Student: How does a minibinder grip a site where aromatic side chains lie among lysines and other polar groups? The target is a predicted nucleic acid-binding protein with a PIN domain, from Bacteroidota.

Target sequence: MNDNVFLDTNILVYSYSFTEKDKQKIARKLIAESNSYISTQVIQELLNTLTKKFGINWDNAKNAARESLQNNSLFVNNEKTIIKACEIAQKYRYSFYDSLIISAAISCNCVMLCSEDLQHGQIIEGKLKIINPFF

Starting binder: GVEKAIKRVKKLRKLAEENDAEVLLLFVEEDGEEILKFFLNKKAKDPEAEKEIKKKMREIEKMAKKMSPEEFKELKKKILEFLSED

Here is the predicted structure of the unmutated complex.
Amino acid sequence: MNDNVFLDTNILVYSYSFTEKDKQKIARKLIAESNSYISTQVIQELLNTLTKKFGINWDNAKNAARESLQNNSLFVNNEKTIIKACEIAQKYRYSFYDSLIISAAISCNCVMLCSEDLQHGQIIEGKLKIINPFF
Amino acid sequence: GVEKAIKRVKKLRKLAEENDAEVLLLFVEEDGEEILKFFLNKKAKDPEAEKEIKKKMREIEKMAKKMSPEEFKELKKKILEFLSED
Repeated sequence: MNDNVFLDTNILVYSYSFTEKDKQKIARKLIAESNSYISTQVIQELLNTLTKKFGINWDNAKNAARESLQNNSLFVNNEKTIIKACEIAQKYRYSFYDSLIISAAISCNCVMLCSEDLQHGQIIEGKLKIINPFF
Repeated sequence: GVEKAIKRVKKLRKLAEENDAEVLLLFVEEDGEEILKFFLNKKAKDPEAEKEIKKKMREIEKMAKKMSPEEFKELKKKILEFLSED
């Protein structure tokens, strides 16, 4: 019943949203109530957004990353994840970095990948469904 | 005070929403003290509205930074309650 759910970086960012009230609530609910996974790539993307886009210092960026790691299970990308991402990119025509997100979600045995930007409703390799949770 | 700050927070969200701007709110640490910071994630379509949004963001941040620890804790509580409505 508590199947694994993978969260894209945008889900973490919406959990901080001040203006997108409905998206913020959905994101926080997914994090709090799901068996939610993120990958090392998702953490890297969050840190880049916080430091480069928003200018947050490293102490606070580290604390935000630690919070995400406390609230979600971590999958560490490895060489198998990377090679599988190439196969996903070739078959489904996603960019490499989007394919790496998908690859990690499969490696975590997730049934769902929550993402605003990927193709809603697409089923990858018969086992991972991409869902935009904000529809 | 806290009442004035929360009213401005509510007005900021309305202004940002009316102009299709996306704003994030984080509680961050600076010099050992917790502060609040707003970040513009998606710009308003109208440059004049964007200027006003940014101005209000900075005004609220300054108000909060001048608060005592007890006032800031109360403001944070009221903001979180506001964000959890509905």

Tutor: It must cover greasy surface while leaving polar groups with partners or water. All structures and outcomes here are predictions, with no binding measurements behind them. Each variant is compared with the parent sequence, the best design so far.

Student: Does N41A+S84A hurt or help binding?

Tutor: It is predicted to help, and both mutations are kept. Binder loop residue 41 gives up a hydrogen bond to target Lys53 but stays against Phe54, while binder residue 84 still only grazes target Lys25. Binder Glu17 gains a salt bridge to target Lys21. Neither mutation can take sole credit.

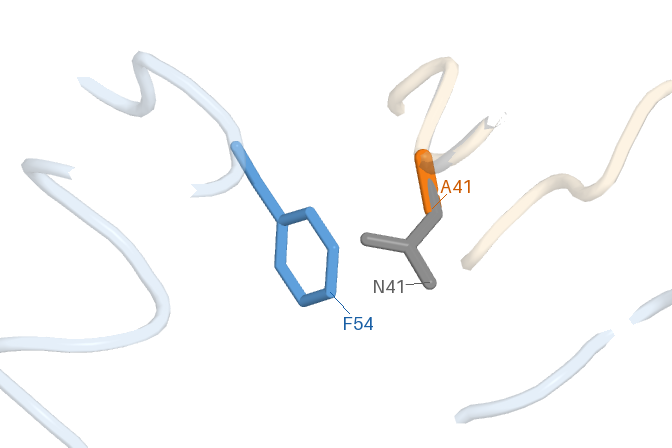
N41A beside target Phe54, with the old binder laid onto the new pose, the old side chain gray, the new orange and target residues blue. The close-ups each come from a single predicted structure, whose polar contacts are dashed; the description keeps to bonds found in a majority of the models.

Student: Is F39H+L80V a gain, a loss or neutral?

Tutor: A large predicted loss. On the binder's second strand, His39 keeps phenylalanine's contact with target Ile56 but not Asn60, and residue 80 loses its faint touch on target Arg28. The smaller, more polar ring may suit this patch poorly.

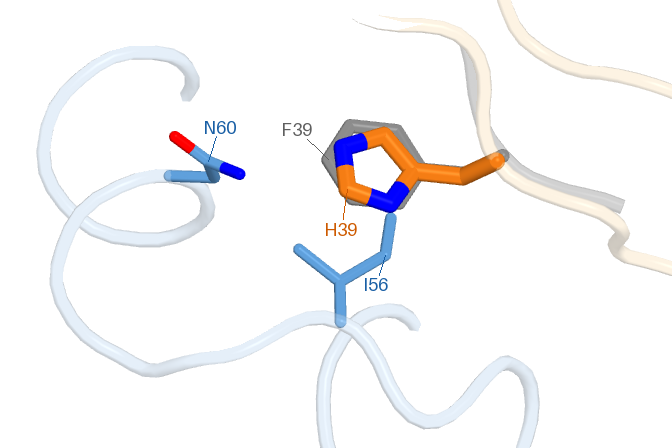
F39H with target Ile56 and Asn60.

Student: Following L25V, how does the binder compare?

Tutor: It is predicted to bind far worse. Both residues, on the first strand, pair backbones with target Tyr16 and lean on Phe18, so the contacts don't explain the drop.

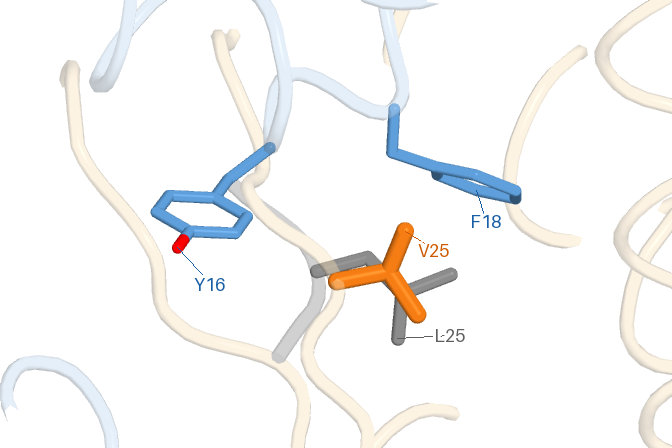
L25V with target Tyr16 and Phe18.

Student: How would you evaluate L12S+F39H?

Tutor: It probably underperforms the parent sequence, as modelled. In the first helix, Leu12 rests on target Phe18, which serine hardly reaches. Binder His39 trades target Asn60 for packing and a hydrogen bond with Phe54, perhaps too little to repay the lost hydrophobic cover.

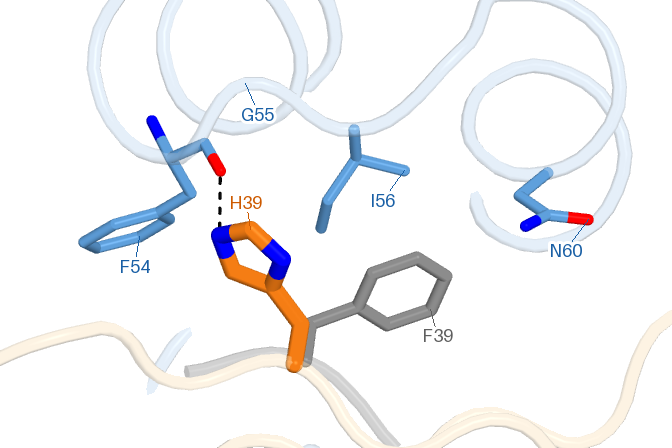
F39H with target Phe54, Gly55, Ile56 and Asn60.

Student: Is L26F+F38V a poorer binder?

Tutor: Yes, far poorer by prediction. In the parent sequence, Leu26 meets target Tyr16 and Ala64, and Phe38 meets target Phe18. The variant cannot be placed reliably, so crowding at 26 and a gap at 38 are only guesses.

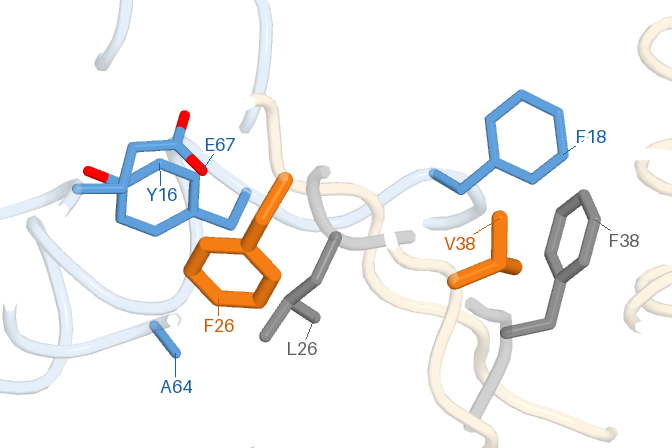
L26F+F38V with target Tyr16, Phe18, Ala64 and Glu67.

Student: Tag A21I: better, worse or tie?

Tutor: Better in the prediction, and it is kept. This loop residue only brushes target Thr19, before and after. However, target Lys53 gains a salt bridge from binder Glu22, packing from Ala41 and a backbone hydrogen bond from Lys42. Isoleucine may act indirectly by settling the loop.

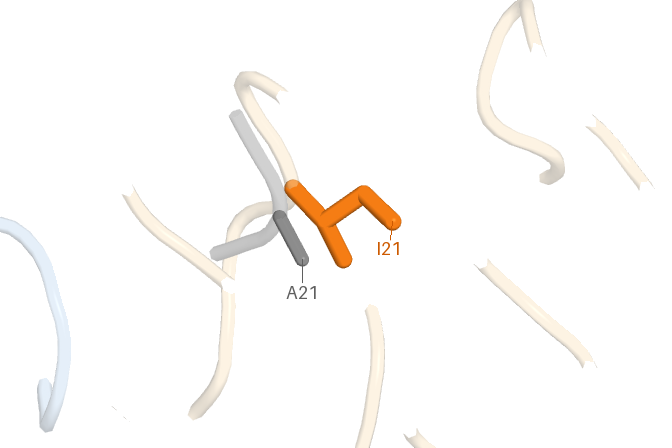
A21I, with no target residue near enough to draw.

Student: Does V9L+A41E hurt or help?

Tutor: Neither is predicted, so the parent sequence stays. Binder residue 9 still covers target Phe18, and residue 41 still lies against target Lys53 and Phe54, its new charge forming no salt bridge.

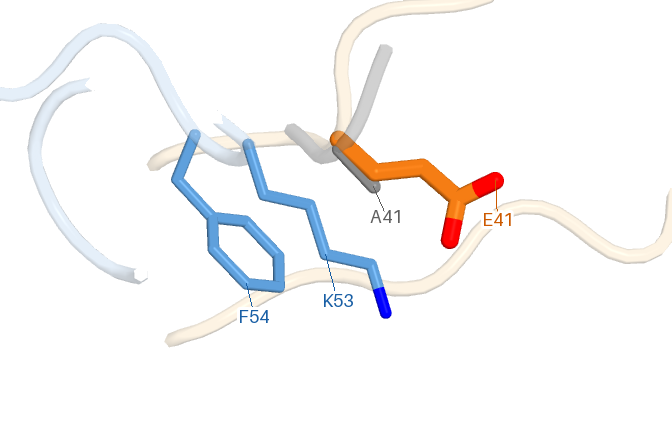
A41E with target Lys53 and Phe54.

Student: Label A41V as gain, loss or neutral.

Tutor: A predicted loss. Valine keeps target Phe54 but leaves Lys53, which also loses its bonds to binder Glu22 and Lys42. Since glutamate appears tolerated, branching near the backbone is a likelier problem than size alone.

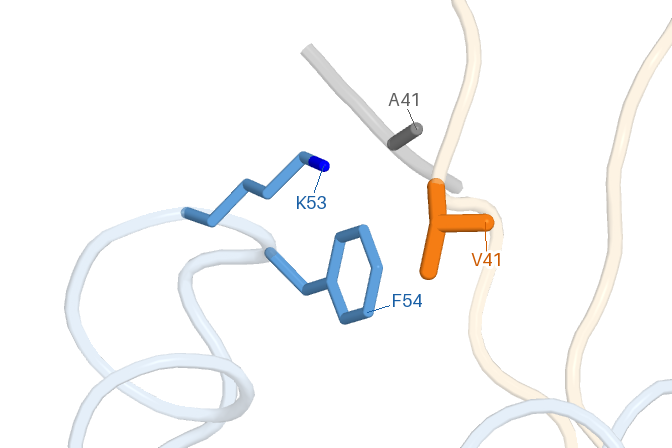
A41V with target Lys53 and Phe54.

Student: How does the binder compare after L40K?

Tutor: It is expected to bind comparably, and the mutation is left behind. Either side chain on this strand merely skims target Lys53 and Phe54, so its chemistry may matter little.

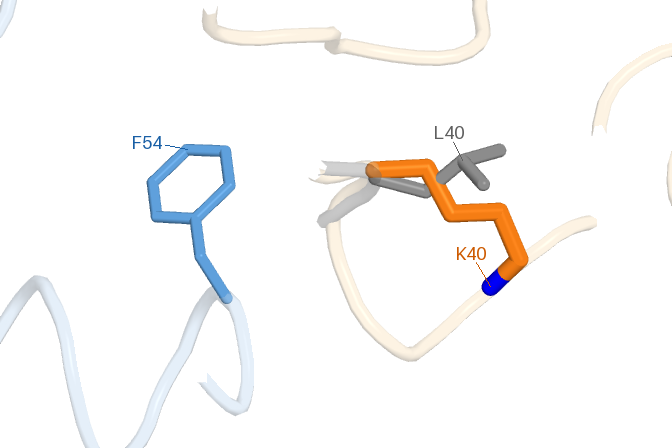
L40K with target Phe54.

Student: Evaluate F38M+L83H.

Tutor: The prediction is that it underperforms. Binder Met38 still touches target Phe18, though without a ring. In the last helix, residue 83 still hydrogen-bonds to target Gln24 and now touches Lys21, but the binder's tail loses a hydrogen bond and a salt bridge to target Lys25. Either mutation could be responsible.

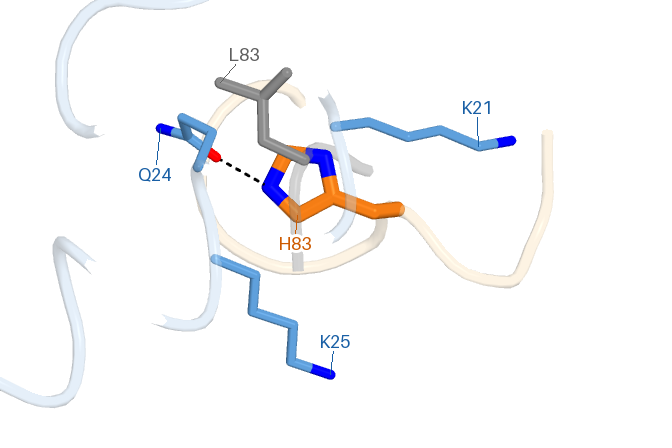
L83H with target Lys21, Gln24 and Lys25, the old binder laid onto the new pose.

Student: Is R13H+F39Y a poorer binder?

Tutor: No, it is predicted to be better, and both mutations carry forward. Binder His13 removes a positive charge near target Lys21 and hydrogen-bonds to the Phe18 backbone. Binder Tyr39 keeps a ring on target Ile56 while hydrogen-bonding to Asn60. Both are plausible gains, but their shares are unknown.

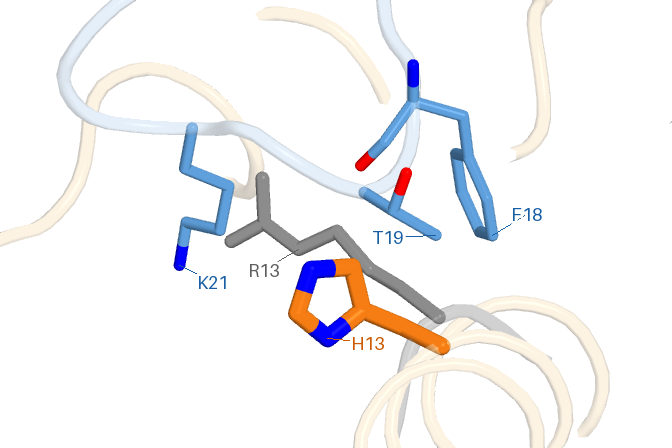
R13H with target Phe18, Thr19 and Lys21.

Student: Better, worse or tie for F82T+A84L?

Tutor: Worse, as computed. Binder residue 82 loses its backbone hydrogen bond to target Lys21, and residue 84 exchanges one to target Lys25 for packing. That may loosen the end of the last helix.

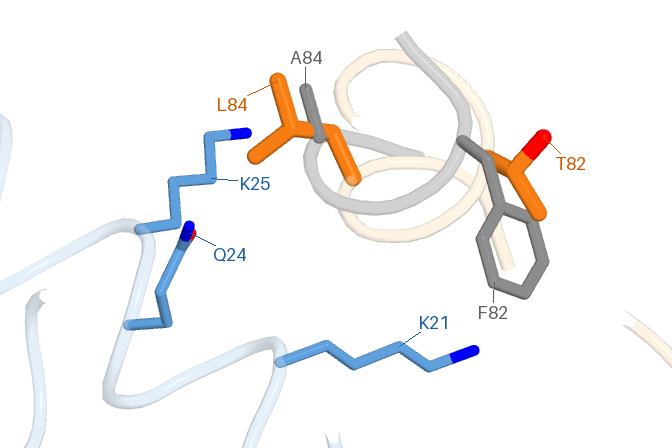
F82T+A84L with target Lys21, Gln24 and Lys25.

Student: Does A16V+K43D hurt or help?

Tutor: It is predicted to help, and both join the parent sequence. Where alanine scarcely reaches target Thr19, binder Val16 fits against both Phe18 and Thr19, plausibly filling a gap. Binder Asp43 comes just within reach of target Lys53, so charge may also contribute.

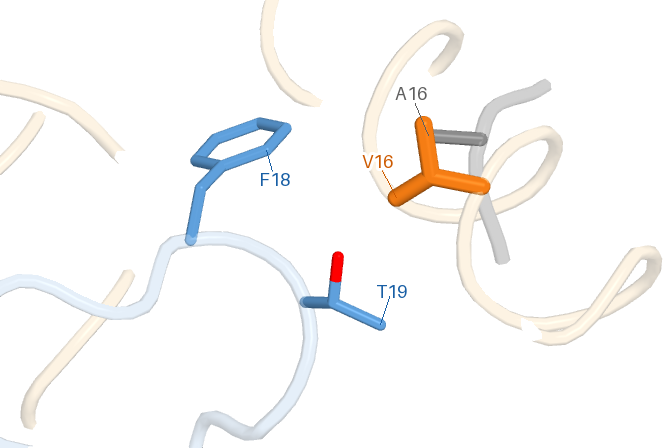
A16V with target Phe18 and Thr19.

Student: Is K62S a gain, a loss or neutral?

Tutor: Neutral by prediction, and not adopted. Neither residue, in the binder's second helix, makes lasting contact with the target.

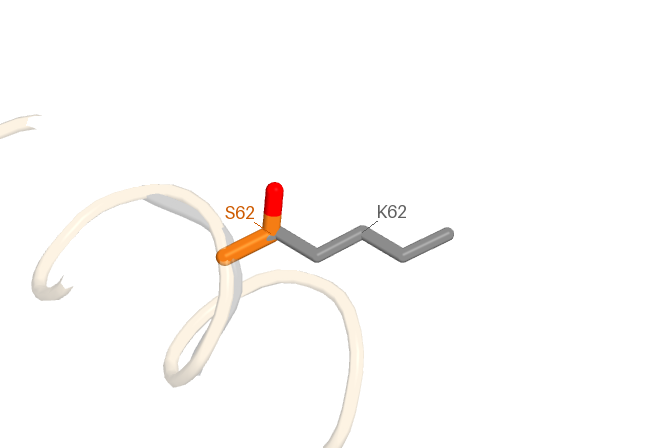
K62S, with no target residue near enough to draw.

Student: Following E17K+L25V, how does it compare?

Tutor: It is modelled to bind comparably, so neither is kept. Binder Lys17 sits closer to target Thr19 and forms a salt bridge with Glu20, while binder Val25 retains leucine's contacts. L25V alone is costly in the earlier parent sequence, so lysine may compensate, or the intervening mutations may make valine tolerable.

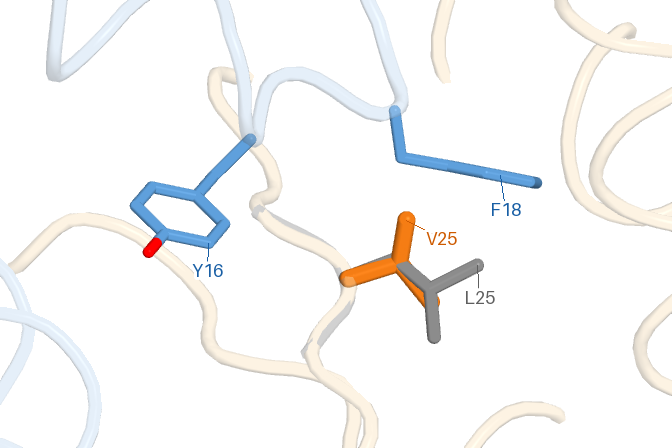
L25V with target Tyr16 and Phe18.

Student: How would you evaluate V2I+E17K?

Tutor: In the prediction it probably matches the parent sequence, which stays. Binder residue 2 remains off the interface, and Lys17 again pairs with target Glu20. That bridge brings no evident benefit, perhaps because water competes for both charges.

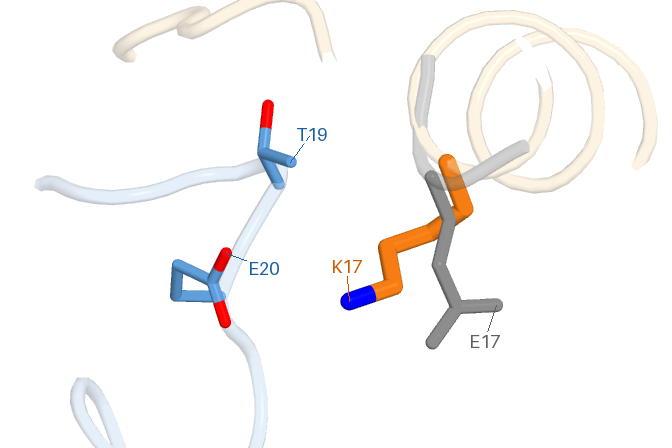
E17K with target Thr19 and Glu20.

Student: Is L26W+A41Y a poorer binder?

Tutor: Yes, it is predicted to be much poorer. Binder Trp26 adds target Leu50 and Ala64 to leucine's Tyr16 and Ile56, and binder Tyr41 keeps alanine's partners. Yet binder Glu22 loses target Lys53, and binder Leu24 and Val28 each lose packing. The bulky rings may push their neighbours away.

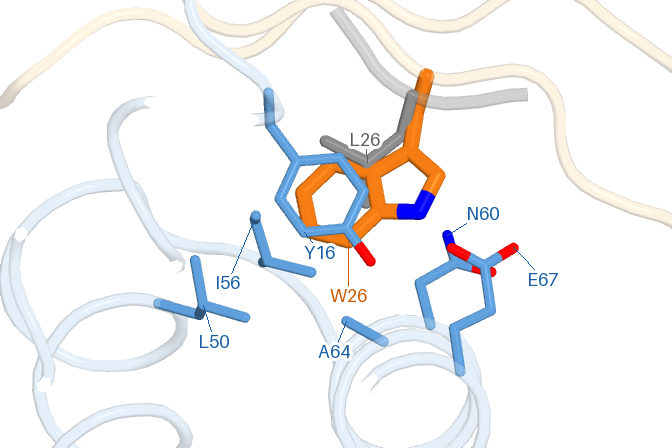
L26W with target Tyr16, Leu50, Ile56, Asn60, Ala64 and Glu67.

Student: Tag V23S+Y39V: better, worse or tie?

Tutor: Far worse by prediction. In the parent sequence, Val23 pairs backbones with target Phe18 and Thr19 and touches the Phe18 ring, while Tyr39 spans target Phe54, Ile56 and Asn60. Shrinking both may weaken both patches, but no trustworthy pose shows the new contacts.

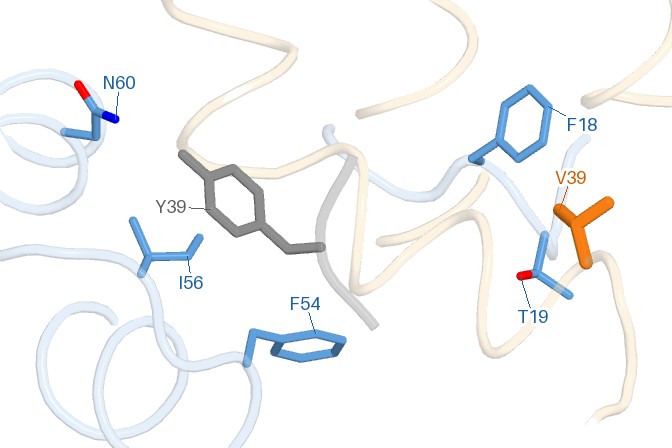
Y39V with target Phe18, Thr19, Phe54, Ile56 and Asn60, the variant laid onto the earlier design's pose.

Student: Does H13Y+V16A hurt or help?

Tutor: It is predicted to hurt. Binder Tyr13 still packs but lacks histidine's hydrogen bonds to the backbone of target Phe18 and Thr19, and binder Ala16 withdraws from both. Either loss could matter.

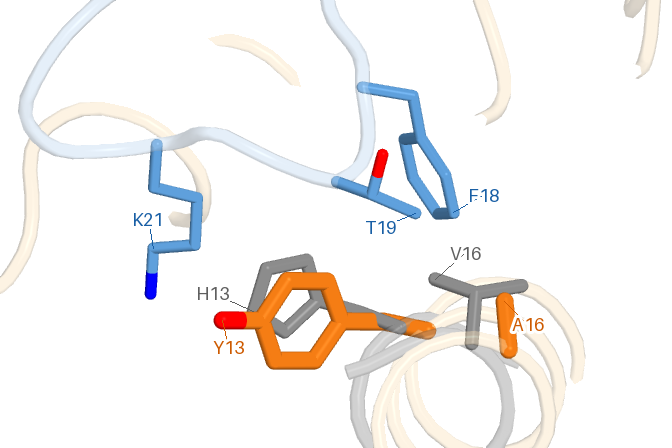
H13Y+V16A with target Phe18, Thr19 and Lys21.

Student: Which design is best overall?

Tutor: The one carrying R13H+A16V+A21I+F39Y+N41A+K43D+S84A, predicted to bind far better than the start, with a confidently modelled interface.

Its sequence: GVEKAIKRVKKLHKLVEENDIEVLLLFVEEDGEEILKFYLAKDAKDPEAEKEIKKKMREIEKMAKKMSPEEFKELKKKILEFLAED

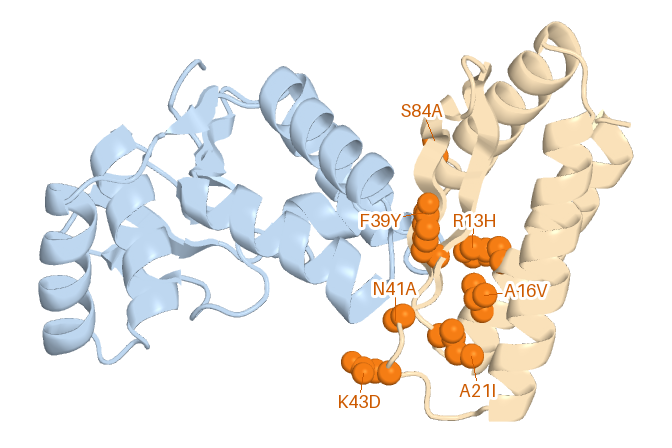
The final complex, target pale blue and binder pale orange, with side chains that differ from the start as orange spheres.

Student: What does this target want from a binder?

Tutor: The predictions favor a hydrophobic cup around target Phe18, built from binder Val9, Leu12, Val16, Val23, Leu25, Phe38 and Leu83. The binder's first strand pairs backbones with target Tyr16, Phe18 and Thr19, and binder His13 adds hydrogen bonds without arginine's charge beside target Lys21.

Across target Lys53, Phe54, Ile56 and Asn60, they favor binder Tyr39, a moderate side chain like Leu26, and Ala41, with Ile21 apparently helping Glu22 reach that lysine. The binder's tail should keep its polar bonds to target Lys21 and Lys25.

They disfavor valine at binder position 41 and, at least in one setting, at 25. With less certainty, because the mutations come in pairs, they also disfavor large rings at 26, histidine or valine at 39, losing the ring at 38, and serine in the hydrophobic cup.